# Redesigning a minibinder for FliJ, side chain by side chain

The starting design is an 86-residue helical minibinder against the flagellar protein FliJ from Hyphomicrobiales.

Target sequence: MAPPREKIFEKVALKQRLDVMRKSRSLAVLREELQKTESLCEQLDAILKDIMTRTGEQSVASLRADSWYRTNVLEQLKTLENRGQFLRTEINDANTELAKVRRKETRALEAARDQKRQRLEKAEQKRESELPLRNKRGVIR

Starting binder: SRLKRFLKAYRKFRKEMDKQYEKLEKFFKKLKGKSSRDVRIYKPLTKLIKEQMESAVRLLRQVYAEDEEDDDDDDDDDEEELEELE

Predicted complex (target, then binder):
Amino acid sequence: MAPPREKIFEKVALKQRLDVMRKSRSLAVLREELQKTESLCEQLDAILKDIMTRTGEQSVASLRADSWYRTNVLEQLKTLENRGQFLRTEINDANTELAKVRRKETRALEAARDQKRQRLEKAEQKRESELPLRNKRGVIR
Amino acid sequence: SRLKRFLKAYRKFRKEMDKQYEKLEKFFKKLKGKSSRDVRIYKPLTKLIKEQMESAVRLLRQVYAEDEEDDDDDDDDDEEELEELE
């Protein structure tokens, strides 16, 4: 009751197809989070520019507070830049793994097709070897 | 694993964000003569820190926890047979 070998490869291809769908979903989430991280950087840049363009009357205490806020914003920007780099690395790795899984799916589908062709060719050759007309087609110059 | 790599990065990120939040809170509590401008700067900064931490939790739940559950598939024998044809 063993299945034909093409069915084994079709099962592998199905597994890879399902994995492609799952990895594609994870990749979309990673890209969304990178976009959010970049948006947060833009918001922090806007806050930084607001601090730097202070208007109105100022005291020494308010200038010192603005200096402190600027330092805190810059620290947050550094942390977000590091997170952005982490996310870009994860996205690149996910793209590489997705490509590997897609190639495996393609190879499995090709292997299944090739095994089916071989099985059918062997069946046809066996049928022709049982008939006296085989040599008419096997003569080649 | 990918989950292990993410958790290492997450712990570092969380530690940095907690530090920044604590510094901001301590500075704002001790600030004398808080102006409306001080509040307008403080509020969005604390909101952004919270949003960054929530984003990290979302990644854990939606990407890394789900990937770890999928890593235990045991159909490797069929895939090994495919590679032998290559």

The binder's first helix lies along target residues from A65 to E90, including the aromatic W68, Y69 and F86. Its second runs past target I47, L40 and L30, and its acidic tail meets a basic region around target K11, K15 and R107.

Every structure and outcome here is a computer prediction, not a measurement. Replacements are always in the binder, and each design is compared with the parent, the best design so far.

## L48I

What does moving a leucine's branch point do? L48I is predicted to boost binding. Leucine lies against target L40, Q43 and L44, while isoleucine keeps only the leucines, and binder E51 now touches target L40. Isoleucine may fit this hydrophobic patch more neatly. This design becomes the parent.

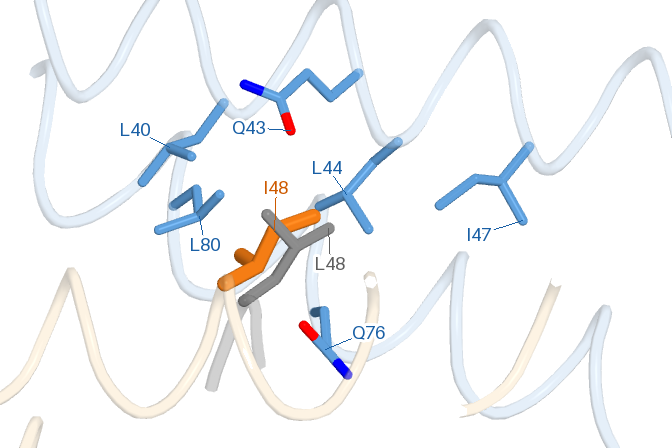
L48I near target L40, Q43 and L44, with the old side chain gray, the new one orange and the target blue. The close-ups each come from a single predicted structure, whose polar contacts are dashed; the discussion ignores those that don't recur across predictions.

## L59F

Is there room for a ring at position 59? With L59F, the modelled interaction gets much weaker. Leucine rests on target L30 and E33, but phenylalanine reaches only V29, and binder R58 loses its salt bridge to target E33. The ring seems to sit poorly in this parent, which stays.

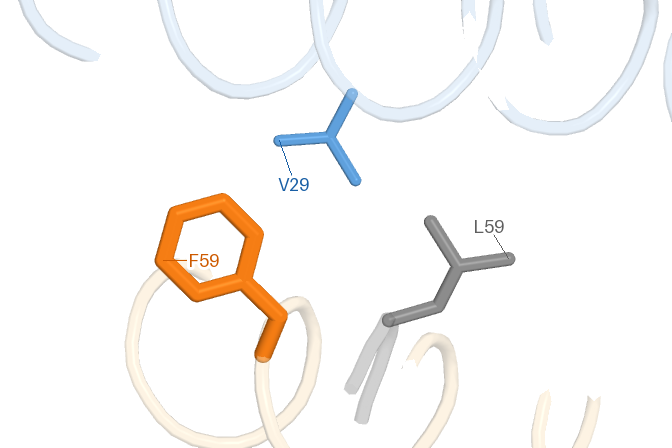
L59F beside target V29, with the old binder laid onto the new pose.

## L31T, R37S and L59F

How does L59F fare alongside L31T and R37S? This design is far less likely to bind, by the model, which cannot place it reliably. Binder L31 only grazes target Y69 in the parent, whereas R37 forms a salt bridge with target D66. L59F alone already does poorly here, so the other replacements cannot be judged.

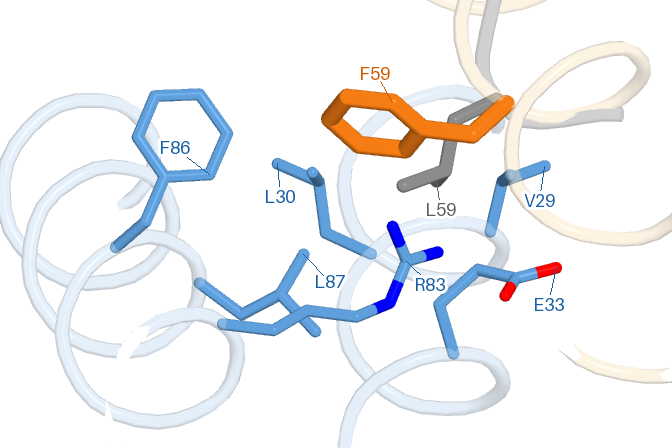
L59F among target V29, L30, E33 and F86.

## R5Y, L24S and D38W

What if R5Y, L24S and D38W arrive together? They are predicted to diminish binding sharply, leaving no dependable pose. Tyrosine cannot reproduce the arginine's salt bridges to target E90 and D93, serine offers little surface to target W68, and tryptophan puts bulk where aspartate hydrogen-bonds to target Y69. Any of these could matter.

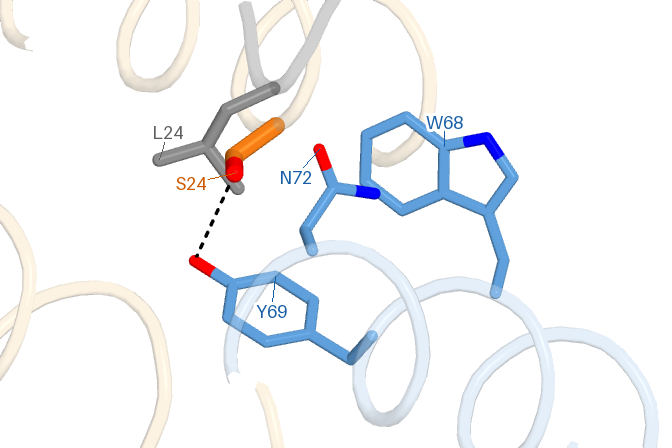
L24S near target W68, Y69 and N72.

## E51P and E86M

Can the binder accommodate E51P and E86M? The result is a much poorer predicted binder, with no trustworthy placement. Binder E51 touches target L40 from within the second helix, which proline is liable to distort. Methionine also removes the charge that pairs binder E86 with target R107. Neither effect is isolated.

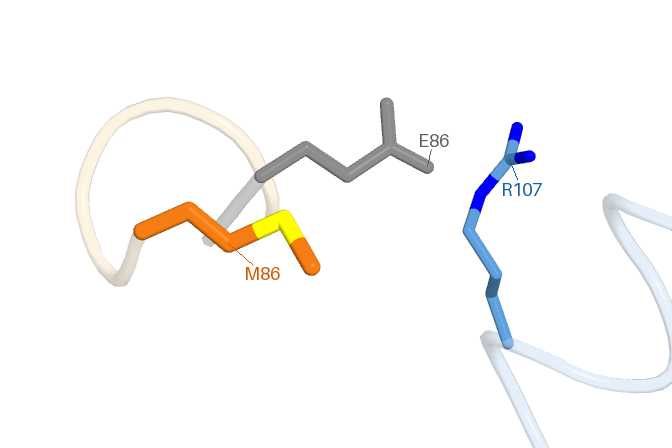
E86M near target R107, with the variant laid onto the earlier design's pose.

## A9S, I48L and Y64E

Where do A9S, I48L and Y64E lead? They are predicted to weaken binding greatly, and the pose becomes uncertain. Serine adds polarity against target F86, and glutamate puts a negative charge where tyrosine hydrogen-bonds to target E90. Those are the likelier causes, since leucine at 48 is compatible with the starting pose.

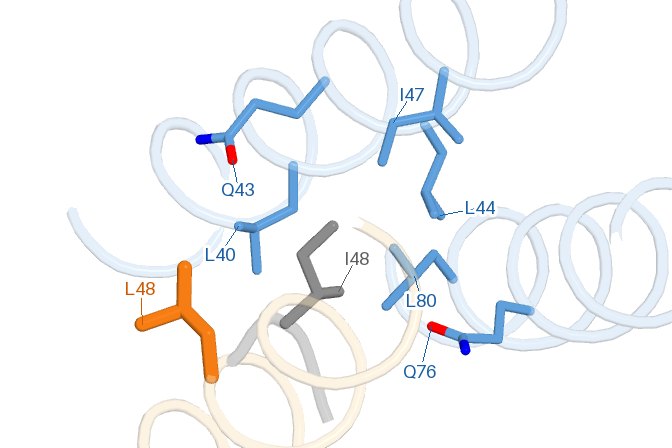
I48L near target L40, Q43 and L44, with the variant laid onto the earlier design's pose.

## R37F, L59F and D71A

What happens with R37F, L59F and D71A? The modelled interaction becomes far weaker, without a convincing pose. Phenylalanine at 37 can make neither the arginine's salt bridge to target D66 nor its hydrogen bond to the D50 backbone. Binder D71 has no steady contact to lose. L59F again clouds the interpretation, and the L48I design remains the parent.

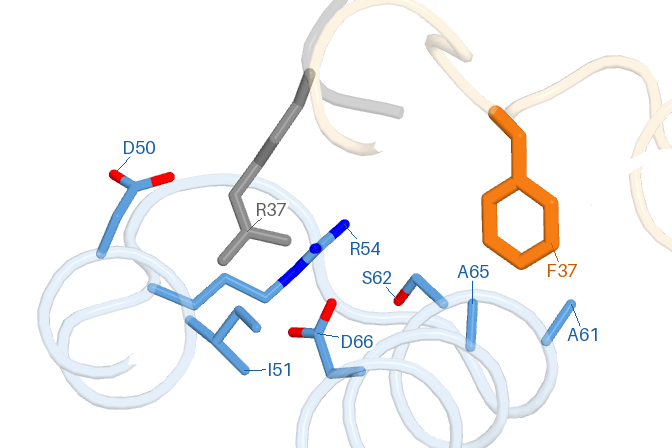
R37F near target D50, R54 and D66, with the variant laid onto the earlier design's pose.

## Q20F and P44K

How do Q20F and P44K affect the design? Together they are predicted to strengthen binding. Glutamine's hydrogen bonds to target T79 and the E75 backbone give way to a ring lying on N72 and Q76. Lysine touches target I47 as proline does, and binder R37 gains a salt bridge to target D50.

The ring may bury more surface, and removing proline may steady the second helix, but the credit cannot be divided. Both replacements carry forward.

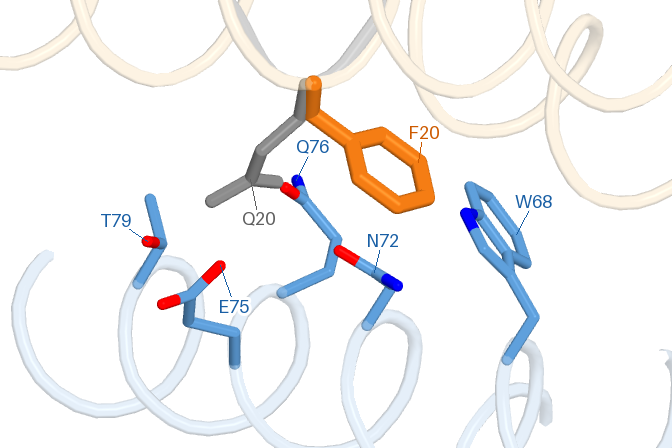
Q20F near target N72, E75, Q76 and T79.

## L59F

What does L59F do in the new parent? Predicted binding is about unchanged. Phenylalanine now keeps leucine's partners, target L30 and E33, and adds V29 and L87. Evidently its modelled fit depends on the rest of the binder, and extra contacts need not bring an advantage. Leucine stays.

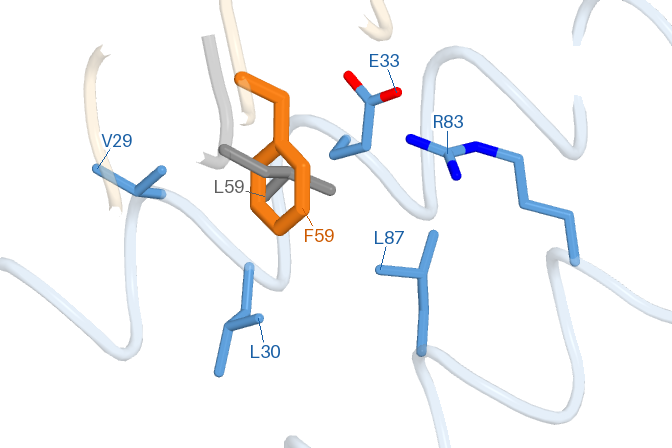
L59F among target V29, L30, E33 and L87.

## F13L

Does position 13 need its ring? F13L leaves the modelled interaction much as it is. Phenylalanine spans target T79, L80 and R83, while leucine touches only R83. A smaller hydrophobic side chain appears sufficient, but the parent is retained.

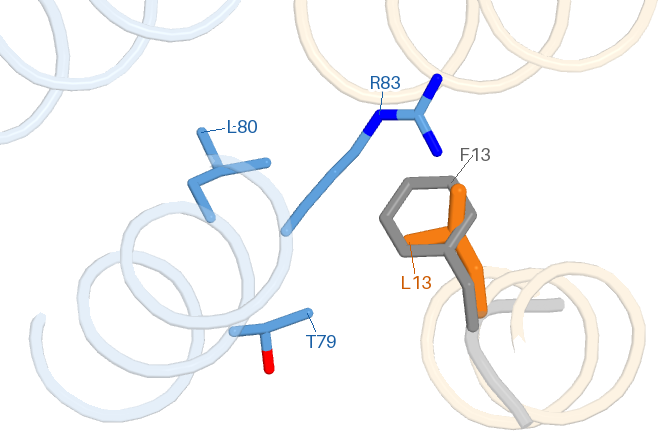
F13L beside target T79, L80 and R83.

## E16N and D70E

What comes of E16N and D70E? By the model, this design is about as likely to bind as the parent. Asparagine hardly reaches target T79, which the original glutamate rests against, and position 70 loses its salt bridge to target R22. Both contacts look dispensable, though neither replacement is kept.

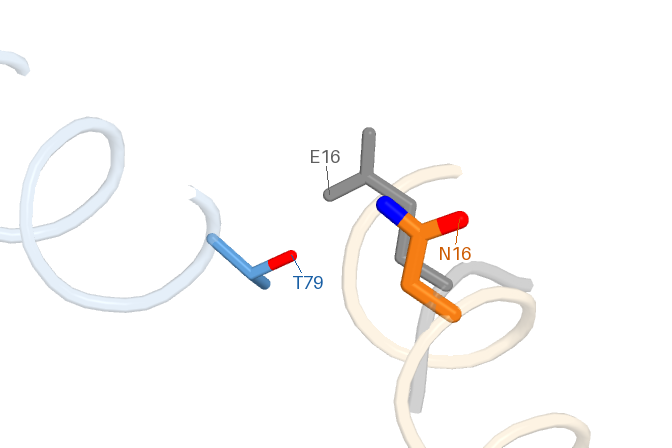
E16N beside target T79.

## D70E and L85A

And if D70E is paired with L85A? The design is an equally good predicted binder, or nearly so. Glutamate preserves the bridge to target R22 here, still close to the like-charged D19, while alanine gives up leucine's contact with target F9. That contact seems to contribute little. The parent is unchanged.

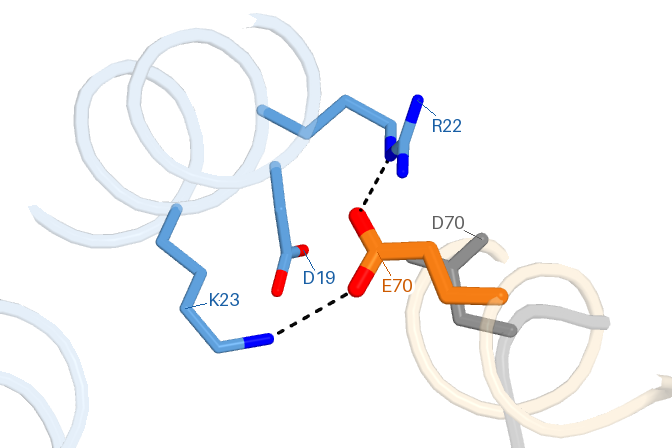
D70E near target D19, R22 and K23.

## L24K, F27Q and D75A

What is the effect of L24K, F27Q and D75A? They are predicted to diminish binding substantially. Lysine still touches target W68 and adds N72. Glutamine hydrogen-bonds to both, but lacks the phenylalanine's contacts with target A65 and Y69. Alanine loses touch with target K15.

Polar side chains are probably a poor exchange for hydrophobic cover on this aromatic patch, although no replacement is tested alone. The parent stays.

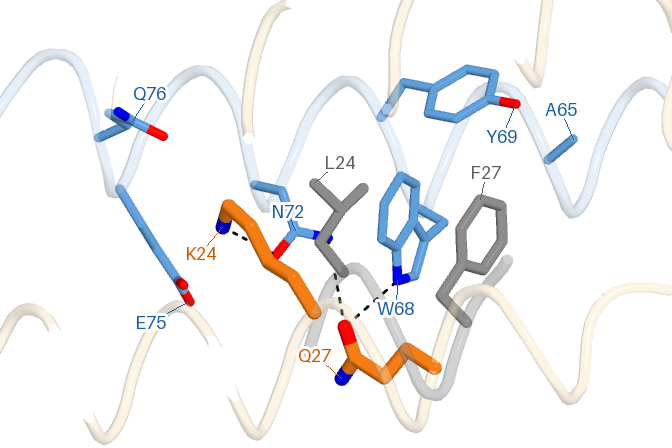
F27Q and L24K near target A65, W68, Y69 and N72.

## F13L, V57K and Q62F

How does F13L behave with V57K and Q62F? The modelled interaction gets stronger. Leucine again touches only target R83, and position 57 has no steady contact before or after. Phenylalanine at 62 extends glutamine's contact with target V29 to S26, while binder F6 gains target L30 and E90.

Since F13L alone is neutral, the new ring is a plausible source of the gain, though an indirect effect of V57K is possible. This design becomes the parent.

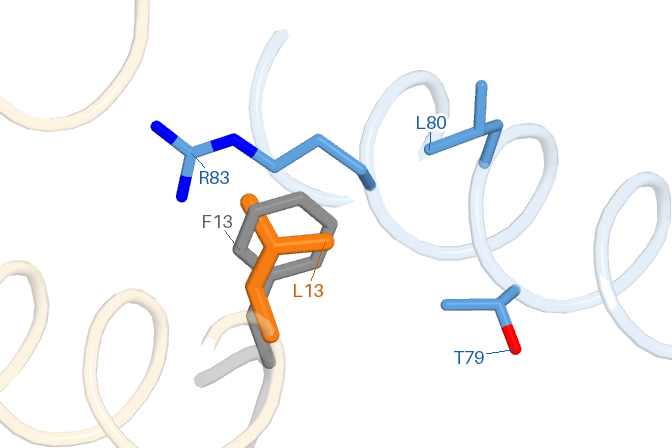
F13L beside target T79, L80 and R83.

## F6R and R37S

What follows from F6R and R37S? This is a far poorer predicted binder. Arginine at 6 forms a salt bridge with target E90 but abandons the ring's contacts with L30 and F86. Serine at 37 hydrogen-bonds to target R54, losing the bridges to D50 and D66. The new polar contacts apparently cannot cover these losses, and the design is set aside.

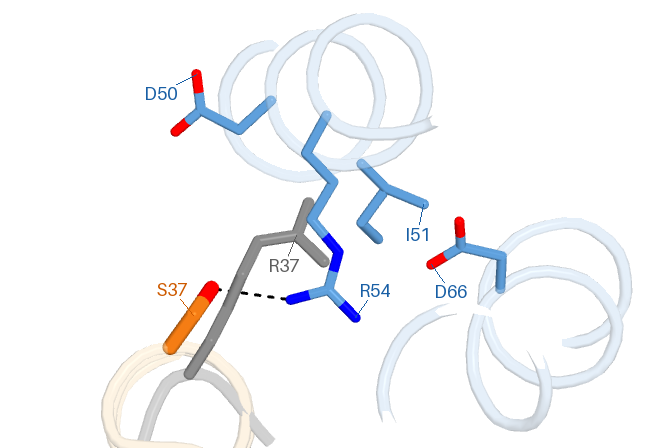
R37S near target D50, R54 and D66.

## D75Y and L82W

How does the tail respond to D75Y and L82W? Predicted binding barely moves. Aspartate engages target K11 and K15, and leucine touches target F9, R107 and A108, yet neither aromatic replacement finds a steady partner. The tail may therefore carry little of the interaction. Neither is carried forward.

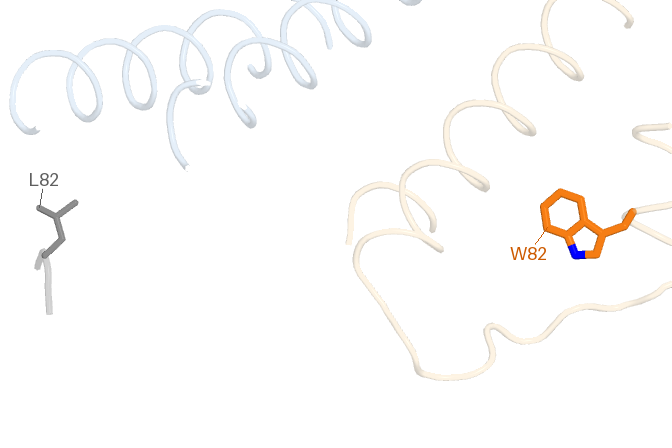
L82W, with the old binder laid onto the new pose and no target residue close enough to draw.

## R37Q and E69L

What do R37Q and E69L change? The modelled interaction holds roughly level, so the parent stands. Glutamine loses the salt bridges to target D50 and D66, but hydrogen-bonds to R54 and removes a like-charge pairing with it. Position 69 only brushes target R22 either way. Arginine at 37 thus seems optional, which casts suspicion on F6R in the earlier pair, although serine may not behave like glutamine.

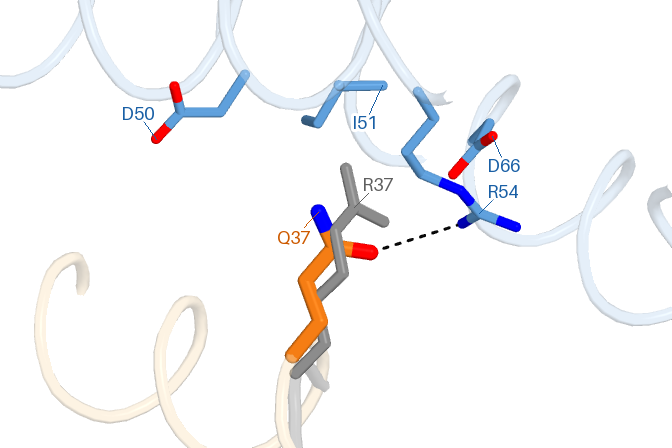
R37Q near target D50, R54 and D66.

## What FliJ wants from a binder

The best design carries F13L, Q20F, P44K, L48I, V57K and Q62F. It is a far better predicted binder than the start, with a confidently modelled interface.

Final binder: SRLKRFLKAYRKLRKEMDKFYEKLEKFFKKLKGKSSRDVRIYKKLTKIIKEQMESAKRLLRFVYAEDEEDDDDDDDDDEEELEELE

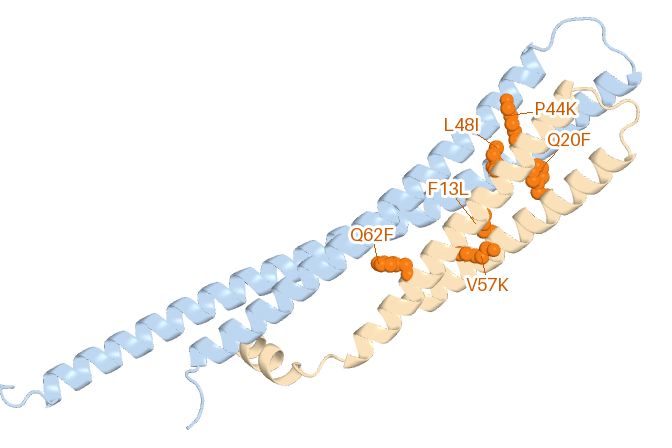
The final complex, with the target pale blue, the binder pale orange and side chains that differ from the start as orange spheres.

The predictions favor hydrophobic coverage along the first two helices: binder F6 against target L30 and F86, L24 and F27 on the patch around target W68, and I48 against target L40 and L44. Of these, only isoleucine at 48 is supported by a single replacement. Phenylalanines at 20 and 62 belong to improved combinations, facing target N72 and Q76, and S26 and V29, respectively. Leucine is enough at 13 and is the safer choice at 59.

Charged contacts look more negotiable. Position 37 tolerates glutamine, and several contacts from position 70 onward can go with little predicted cost. The predictions argue against polar replacements on the hydrophobic face, even when they add hydrogen bonds or salt bridges, and more tentatively against proline within the second helix.